The starting design is a nanobody (VHH) that sits against several strands and a neighbouring helix of its target, bacterial holo-[acyl-carrier-protein] synthase. All structures and effects on binding described here come from computational prediction, not from laboratory experiments.

Target sequence: MIIGIGNDIFEVTRMKRELERDGESLKRQLFTPREIVYCESKRYPERHFAARFAAKEALLKALSTGLTTEMSWHEVEIQNKQNGQPFFMLSGKILETANRLGANKLFLSLSHTEEWASANVILES

Starting nanobody: QVQLVETGGGLVQAGGSLRLSCAASGNVDGIVQMGWFRQAPGKQRELVAAIFFDGFTYYADSVKGRFTISRDNTKGSVYLQMNSLKPEDTAVYYCAAEVLLVDGGVKFYWGRGTQVTVSS

This is the structural model for those sequences.
Amino acid sequence: MIIGIGNDIFEVTRMKRELERDGESLKRQLFTPREIVYCESKRYPERHFAARFAAKEALLKALSTGLTTEMSWHEVEIQNKQNGQPFFMLSGKILETANRLGANKLFLSLSHTEEWASANVILES
Amino acid sequence: QVQLVETGGGLVQAGGSLRLSCAASGNVDGIVQMGWFRQAPGKQRELVAAIFFDGFTYYADSVKGRFTISRDNTKGSVYLQMNSLKPEDTAVYYCAAEVLLVDGGVKFYWGRGTQVTVSS
Repeated sequence: MIIGIGNDIFEVTRMKRELERDGESLKRQLFTPREIVYCESKRYPERHFAARFAAKEALLKALSTGLTTEMSWHEVEIQNKQNGQPFFMLSGKILETANRLGANKLFLSLSHTEEWASANVILES
Repeated sequence: QVQLVETGGGLVQAGGSLRLSCAASGNVDGIVQMGWFRQAPGKQRELVAAIFFDGFTYYADSVKGRFTISRDNTKGSVYLQMNSLKPEDTAVYYCAAEVLLVDGGVKFYWGRGTQVTVSS
């Protein structure tokens, strides 16, 4: 049974500007060390950062919550299989929230162009 | 399908140690992380520690320096070494596994739990 759906679109050039303006502080706030290593290994890191941020926003929408004071962006981590397929690794209060709502299966789809990143999230019981 | 079986729970005095084990069986090739959650009476289930496929570990602040998670390199088995136990560590401890699905999603599997009781 689908119990939540979330979607988010984020402008790649906005991600690039924000990371350049705020340097490493924003990057470390929004992304885990493993996510940073992954994105920076790519030809166009800003596209991958934007996609990951869109994924995190889409997840919160699917959970029908915002980022509360007890939550951290690091509790949502996007990783990739060898074939490039993305998936969520959840921890902390965000994982506890998903468990309380009965979200036992999580599906993530990512896409990006030069200008836009998109994420779609489905939560199933 | 993945099945998880916890062992090693019991009664221990404060300051003591316990080692929990979790054996995974079934289609274990898709496991990307395993971990331990705990639930005390009247509280929500909380993440205690996790170990990822690449060996990276994660610990809740309340257990850092006292608990160690490890994995058997020949099996889908995970261990939680719990040292310097406190009464507030009393809970049912659950093994959990995050498993990649063929269709690109992830699914969480849970064991039945093992009771840990720490007396004063």

Numbering runs sequentially along each chain rather than following an antibody scheme, and residues belong to the nanobody unless marked as the target's.

CDR3 lies along a target strand, with V106 and F108 making backbone-to-backbone hydrogen bonds to target L106 and N104, respectively. L100 rests on target K81 and F87, and the backbone of L101 hydrogen-bonds to that lysine. In CDR1, V32 and Q33 meet target M89. In CDR2, D54 forms a salt bridge with target R34, which F52 and F56 also touch. Framework residues F37 and L47 contact target L95 and S91.

## Round 1: Y58F and G104R

Together, Y58F and G104R are predicted to diminish binding greatly. Originally, Y58 in CDR2 grazes target S91, and G104 in CDR3 grazes target Q85, P86 and F87. The variant cannot be placed reliably on the target. A bulky, charged arginine may suit the loop poorly, but its effect cannot be separated from the loss of the tyrosine hydroxyl. Neither mutation is kept.

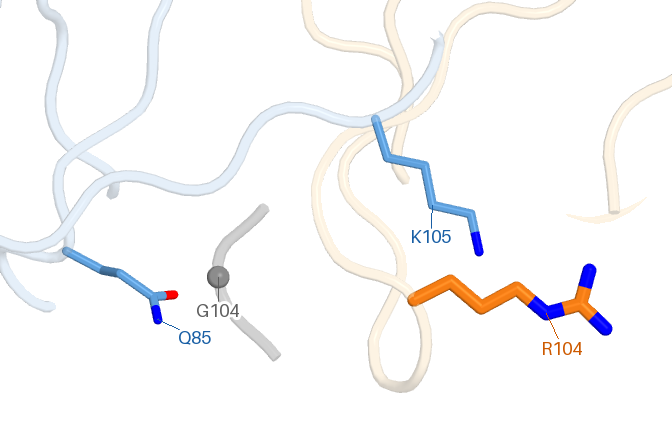
G104R laid onto the earlier design's pose near target Q85 and K105, with the old side chain gray, the new one orange and target residues blue. Only one of the repeated predictions is pictured each time, with dashes for its possible hydrogen bonds; some don't hold up in repeat predictions, and the text doesn't count them.

## Round 2: F108L

With F108L, the modelled interaction gets much weaker. F108 lies against target L95 and L106 while its backbone pairs with target N104; the leucine variant has no dependable pose. Leucine is also hydrophobic, so this spot between helix and strand probably needs the size or flat shape of the ring. F108 stays.

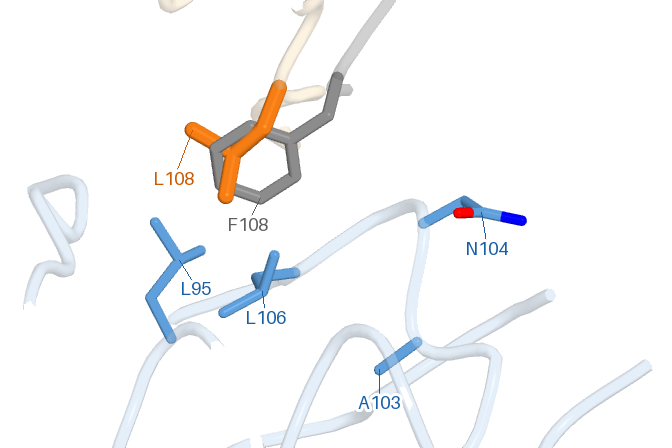
F108L beside target L95, A103, N104 and L106.

## Round 3: G105D and F108M

The pair G105D and F108M is far inferior by the score and is dropped. G105 only brushes target L106 and F107, while F108 again gives up its ring beside target L95. The variant's placement is uncertain. Methionine may be a poor substitute for the ring, aspartate may crowd the loop, or both.

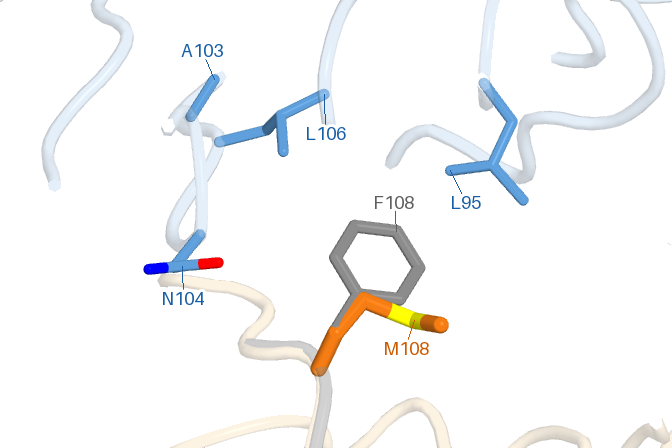
F108M laid onto the earlier design's pose, with target L95, A103, N104 and L106.

## Round 4: D29S

D29S leaves predicted binding about the same. Neither residue at this CDR1 position keeps steady contact with the target, which may explain why the charge matters little. Some packing appears elsewhere, including L47 against target E96, without a clear benefit. The starting design remains the best so far.

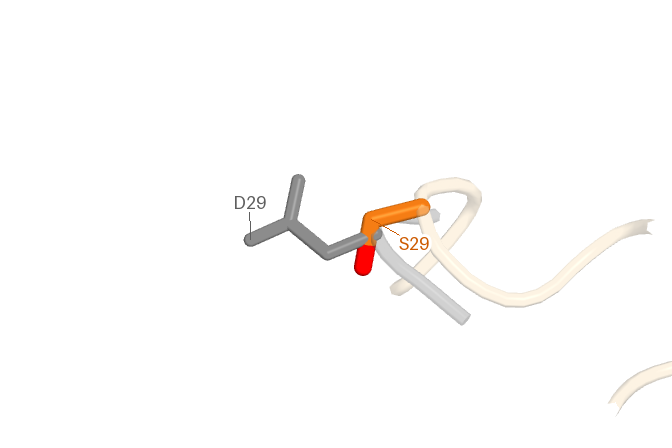
D29S, with no target residue close enough to be drawn.

## Round 5: V32Y

V32Y is expected to hurt binding. Valine sits against target F87 and M89, a good match for a compact hydrophobic side chain. With tyrosine, no reliable pose emerges, possibly because the larger ring does not fit the space. V32 is retained.

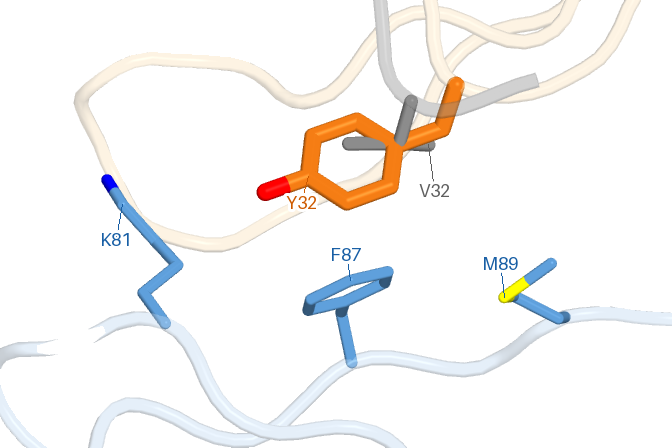
V32Y near target K81, F87 and M89.

## Round 6: Q33N

Q33N makes the modelled interaction far weaker and is discarded. Glutamine lies against target M89, whereas the asparagine variant has no well-defined placement. Both carry an amide, and asparagine is just one methylene shorter, so reach seems to matter here.

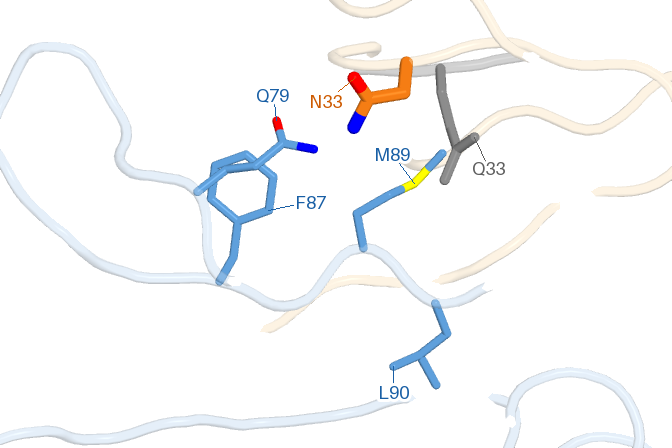
Q33N with target Q79, F87, M89 and L90.

## Round 7: F52W

By the score, F52W is about level with the best design so far. Phenylalanine at this CDR2 position contacts target R34 and M89; tryptophan keeps the methionine contact but exchanges the arginine for target S91. The trade appears roughly even, and the mutation is not carried forward.

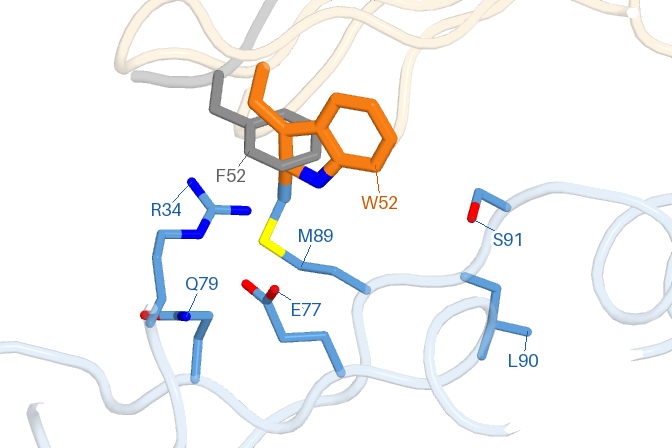
F52W among target R34, E77, Q79, M89, L90 and S91.

## Round 8: F52W and K107Y

Combining F52W with K107Y is predicted to diminish binding sharply. K107 in CDR3 lies against target K105 despite their shared positive charge. Tyrosine removes that pairing of charges, yet the variant cannot be positioned with confidence. Since F52W alone is neutral, suspicion falls on K107Y, by itself or in combination. Both are set aside.

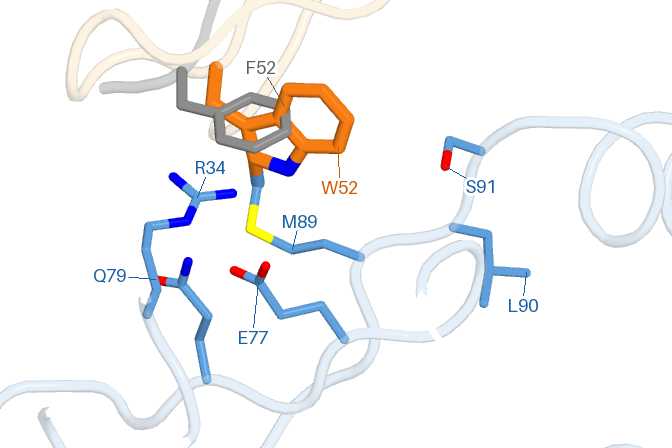
F52W in the double mutant, with target R34, E77, Q79, M89, L90 and S91.

## Round 9: D103G

D103G is expected to help binding. The CDR3 aspartate only skims target Q85 and F107, and glycine keeps just a glancing contact with the glutamine. Elsewhere, L47 gains packing against target E96, though that also happens in round 4 without benefit. The contacts therefore do not explain the gain; glycine may let the loop settle more easily. This variant becomes the best design so far.

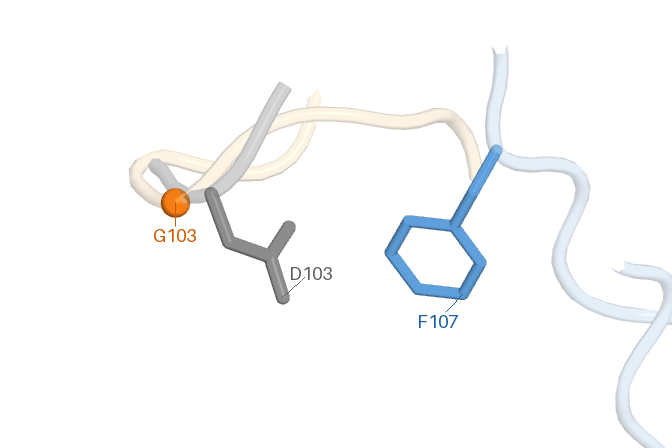
D103G beside target F107.

## Round 10: K107Q

Adding K107Q leaves the modelled interaction essentially unchanged. Glutamine rests against target K105 as lysine does, but without the like charge. Repulsion thus seems to cost little here, and a long, flexible side chain may be what counts. The mutation is not adopted.

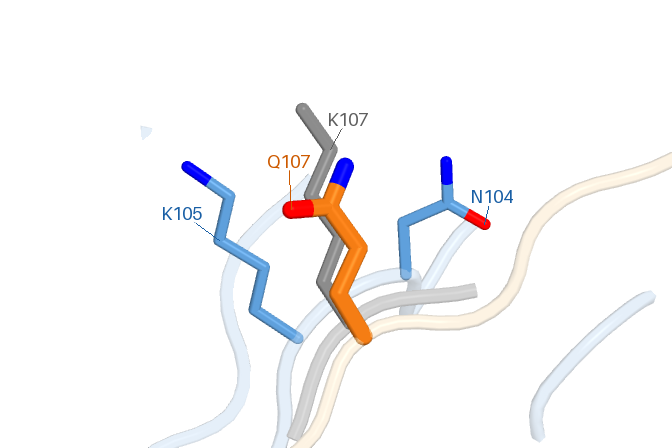
K107Q next to target N104 and K105.

## Round 11: Q33V and G104Q

Q33V with G104Q is far inferior by the score. In the best design so far, Q33 hydrogen-bonds to the backbone of target L90, and G104 lightly touches target K81, Q85 and F107. The variant has no trustworthy pose. Valine's short, nonpolar side chain cannot make that bond, which fits the need for reach suggested by Q33N, but G104Q may also contribute. Neither is kept.

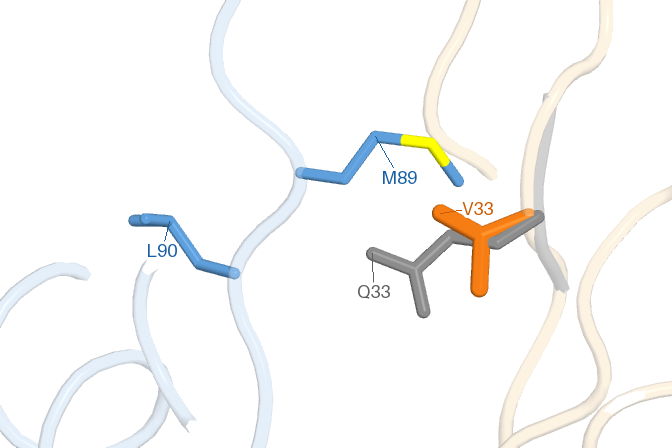
Q33V laid onto the earlier design's pose, with target M89 and L90.

## Round 12: V106S and K107R

The modelled interaction gets stronger with V106S and K107R. Serine gives up valine's packing against target F87 and L106 but preserves the backbone pairing with that leucine. Arginine, like lysine, lies against target K105 and keeps the like charge. Framework W110 gains a hydrogen bond to target N104, which may contribute to the improvement. Position 106 seems to matter mainly through its backbone, although neither mutation can be credited alone. Both join D103G.

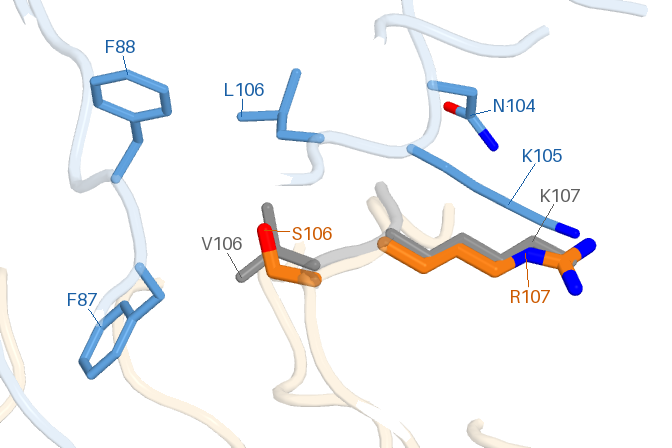
V106S and K107R with target F87, F88, N104, K105 and L106.

## Round 13: G105A

G105A is expected to hurt binding badly. Where glycine makes only faint contact with target L106 and F107, alanine presses its methyl group against the phenylalanine. Meanwhile, L101 loses both its backbone hydrogen bond to target K81 and its packing on target F107. Even a tiny side chain appears to shift the loop, so G105 stays.

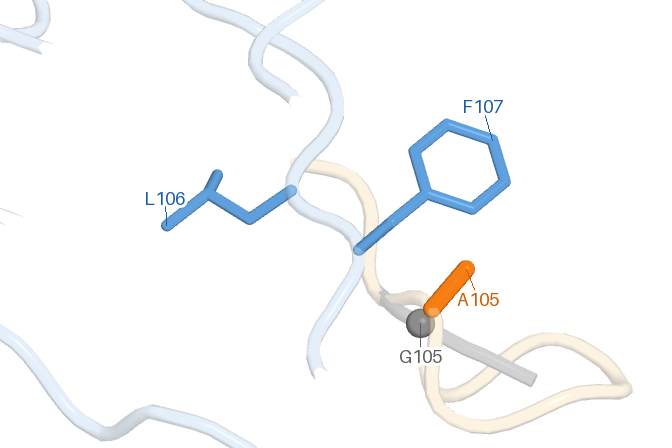
G105A beside target L106 and F107.

## Round 14: E98Y and G104P

E98Y and G104P together are predicted to boost binding. E98 in CDR3 hardly engages target F88, M89, L90 and L106, a hydrophobic neighbourhood that offers a carboxylate little. Tyrosine lies against target F88 and M89 and hydrogen-bonds to the backbone of that phenylalanine. Proline turns glycine's light touch on target F107 into packing and may also stiffen the loop.

The wider interface shifts too. V32 and Q33 gain contact with target M89, and the backbone of R45 bonds to target R100. V32 leaves target F87, F53 leaves target M89, and L101 leaves target F107. Either mutation could account for the gain, and both are carried forward.

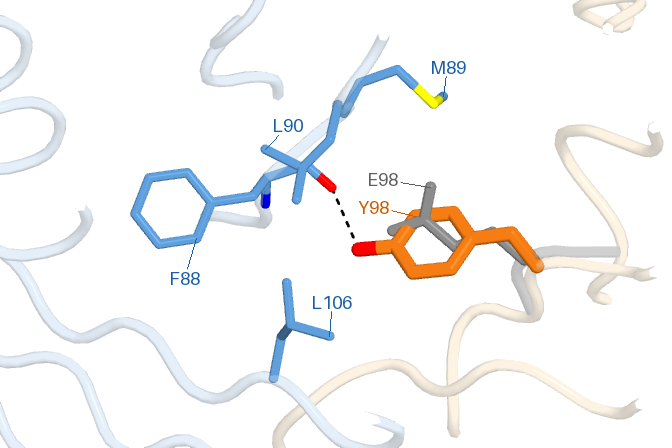
E98Y among target F88, M89, L90 and L106.

## Round 15: G105N

After G105N, the modelled interaction is much weaker. The backbone of G105 by now hydrogen-bonds to target K81. Asparagine loses that bond and leans on target F107, and a new backbone pairing between P104 and target L108 does not compensate. As with alanine, a side chain here comes at the cost of a bond to target K81, suggesting that the loop's shape depends on glycine. The mutation is rejected.

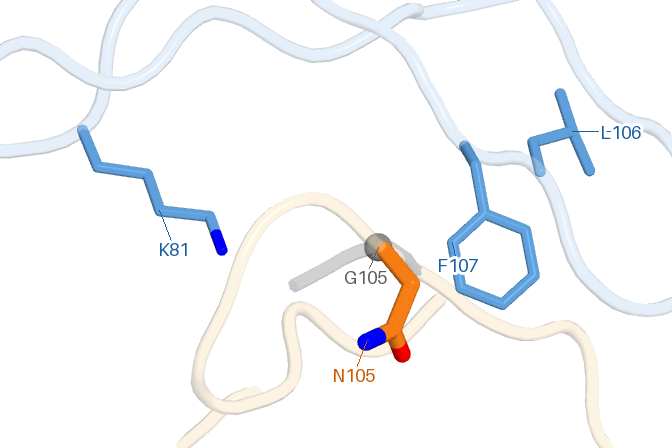
G105N with target K81, L106 and F107.

## Round 16: Y58D

Y58D is superior by the score and is kept. In the best design so far, tyrosine rests against target G92, in a loop. Aspartate instead hydrogen-bonds to the backbone of that glycine. With no side chain to shield it, this backbone plausibly suits a short polar partner better than a large ring.

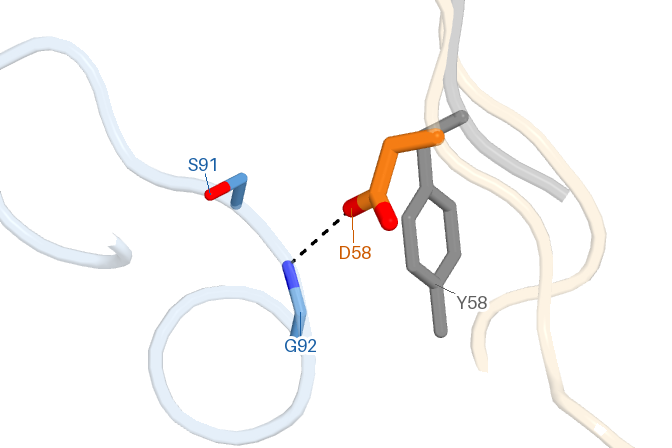
Y58D beside target S91 and G92.

## The resulting design

The best design overall carries Y58D, E98Y, D103G, G104P, V106S and K107R. It is far superior to the start by the score, and its interface is predicted with confidence.

Final nanobody: QVQLVETGGGLVQAGGSLRLSCAASGNVDGIVQMGWFRQAPGKQRELVAAIFFDGFTDYADSVKGRFTISRDNTKGSVYLQMNSLKPEDTAVYYCAAYVLLVGPGSRFYWGRGTQVTVSS

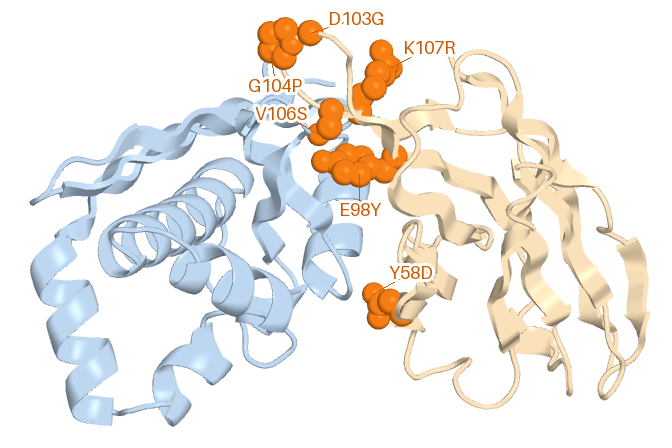
The whole final complex, with the target pale blue, the nanobody pale orange and side chains that differ from the start as orange spheres.

## What this target wants

The predictions favor a CDR3 held by its backbone: S106 and F108 pair with target L106 and N104, while L101, G103 and G105 bond to target K81. Glycine is preferred at 103 and especially at 105, and position 108 favors phenylalanine against target L95 and L106. Proline at 104 and serine at 106 fit, though each is supported only as part of a pair. Position 107 accepts long, flexible polar residues, charged or not.

Around target M89, the predictions favor compact valine at 32, glutamine reaching the target backbone from 33, and an aromatic ring at 52. Tyrosine at 98, also introduced in a pair, supplies both packing and a hydrogen bond. Aspartates at 54 and 58 meet target R34 and G92, while framework residues including F37, L47 and W110 cover the target helix.

The changes to avoid, by these predictions, are adding a side chain at 105, shortening Q33, placing a bulky ring at 32 and removing the ring at 108. Tyrosine at 107 is also suspect.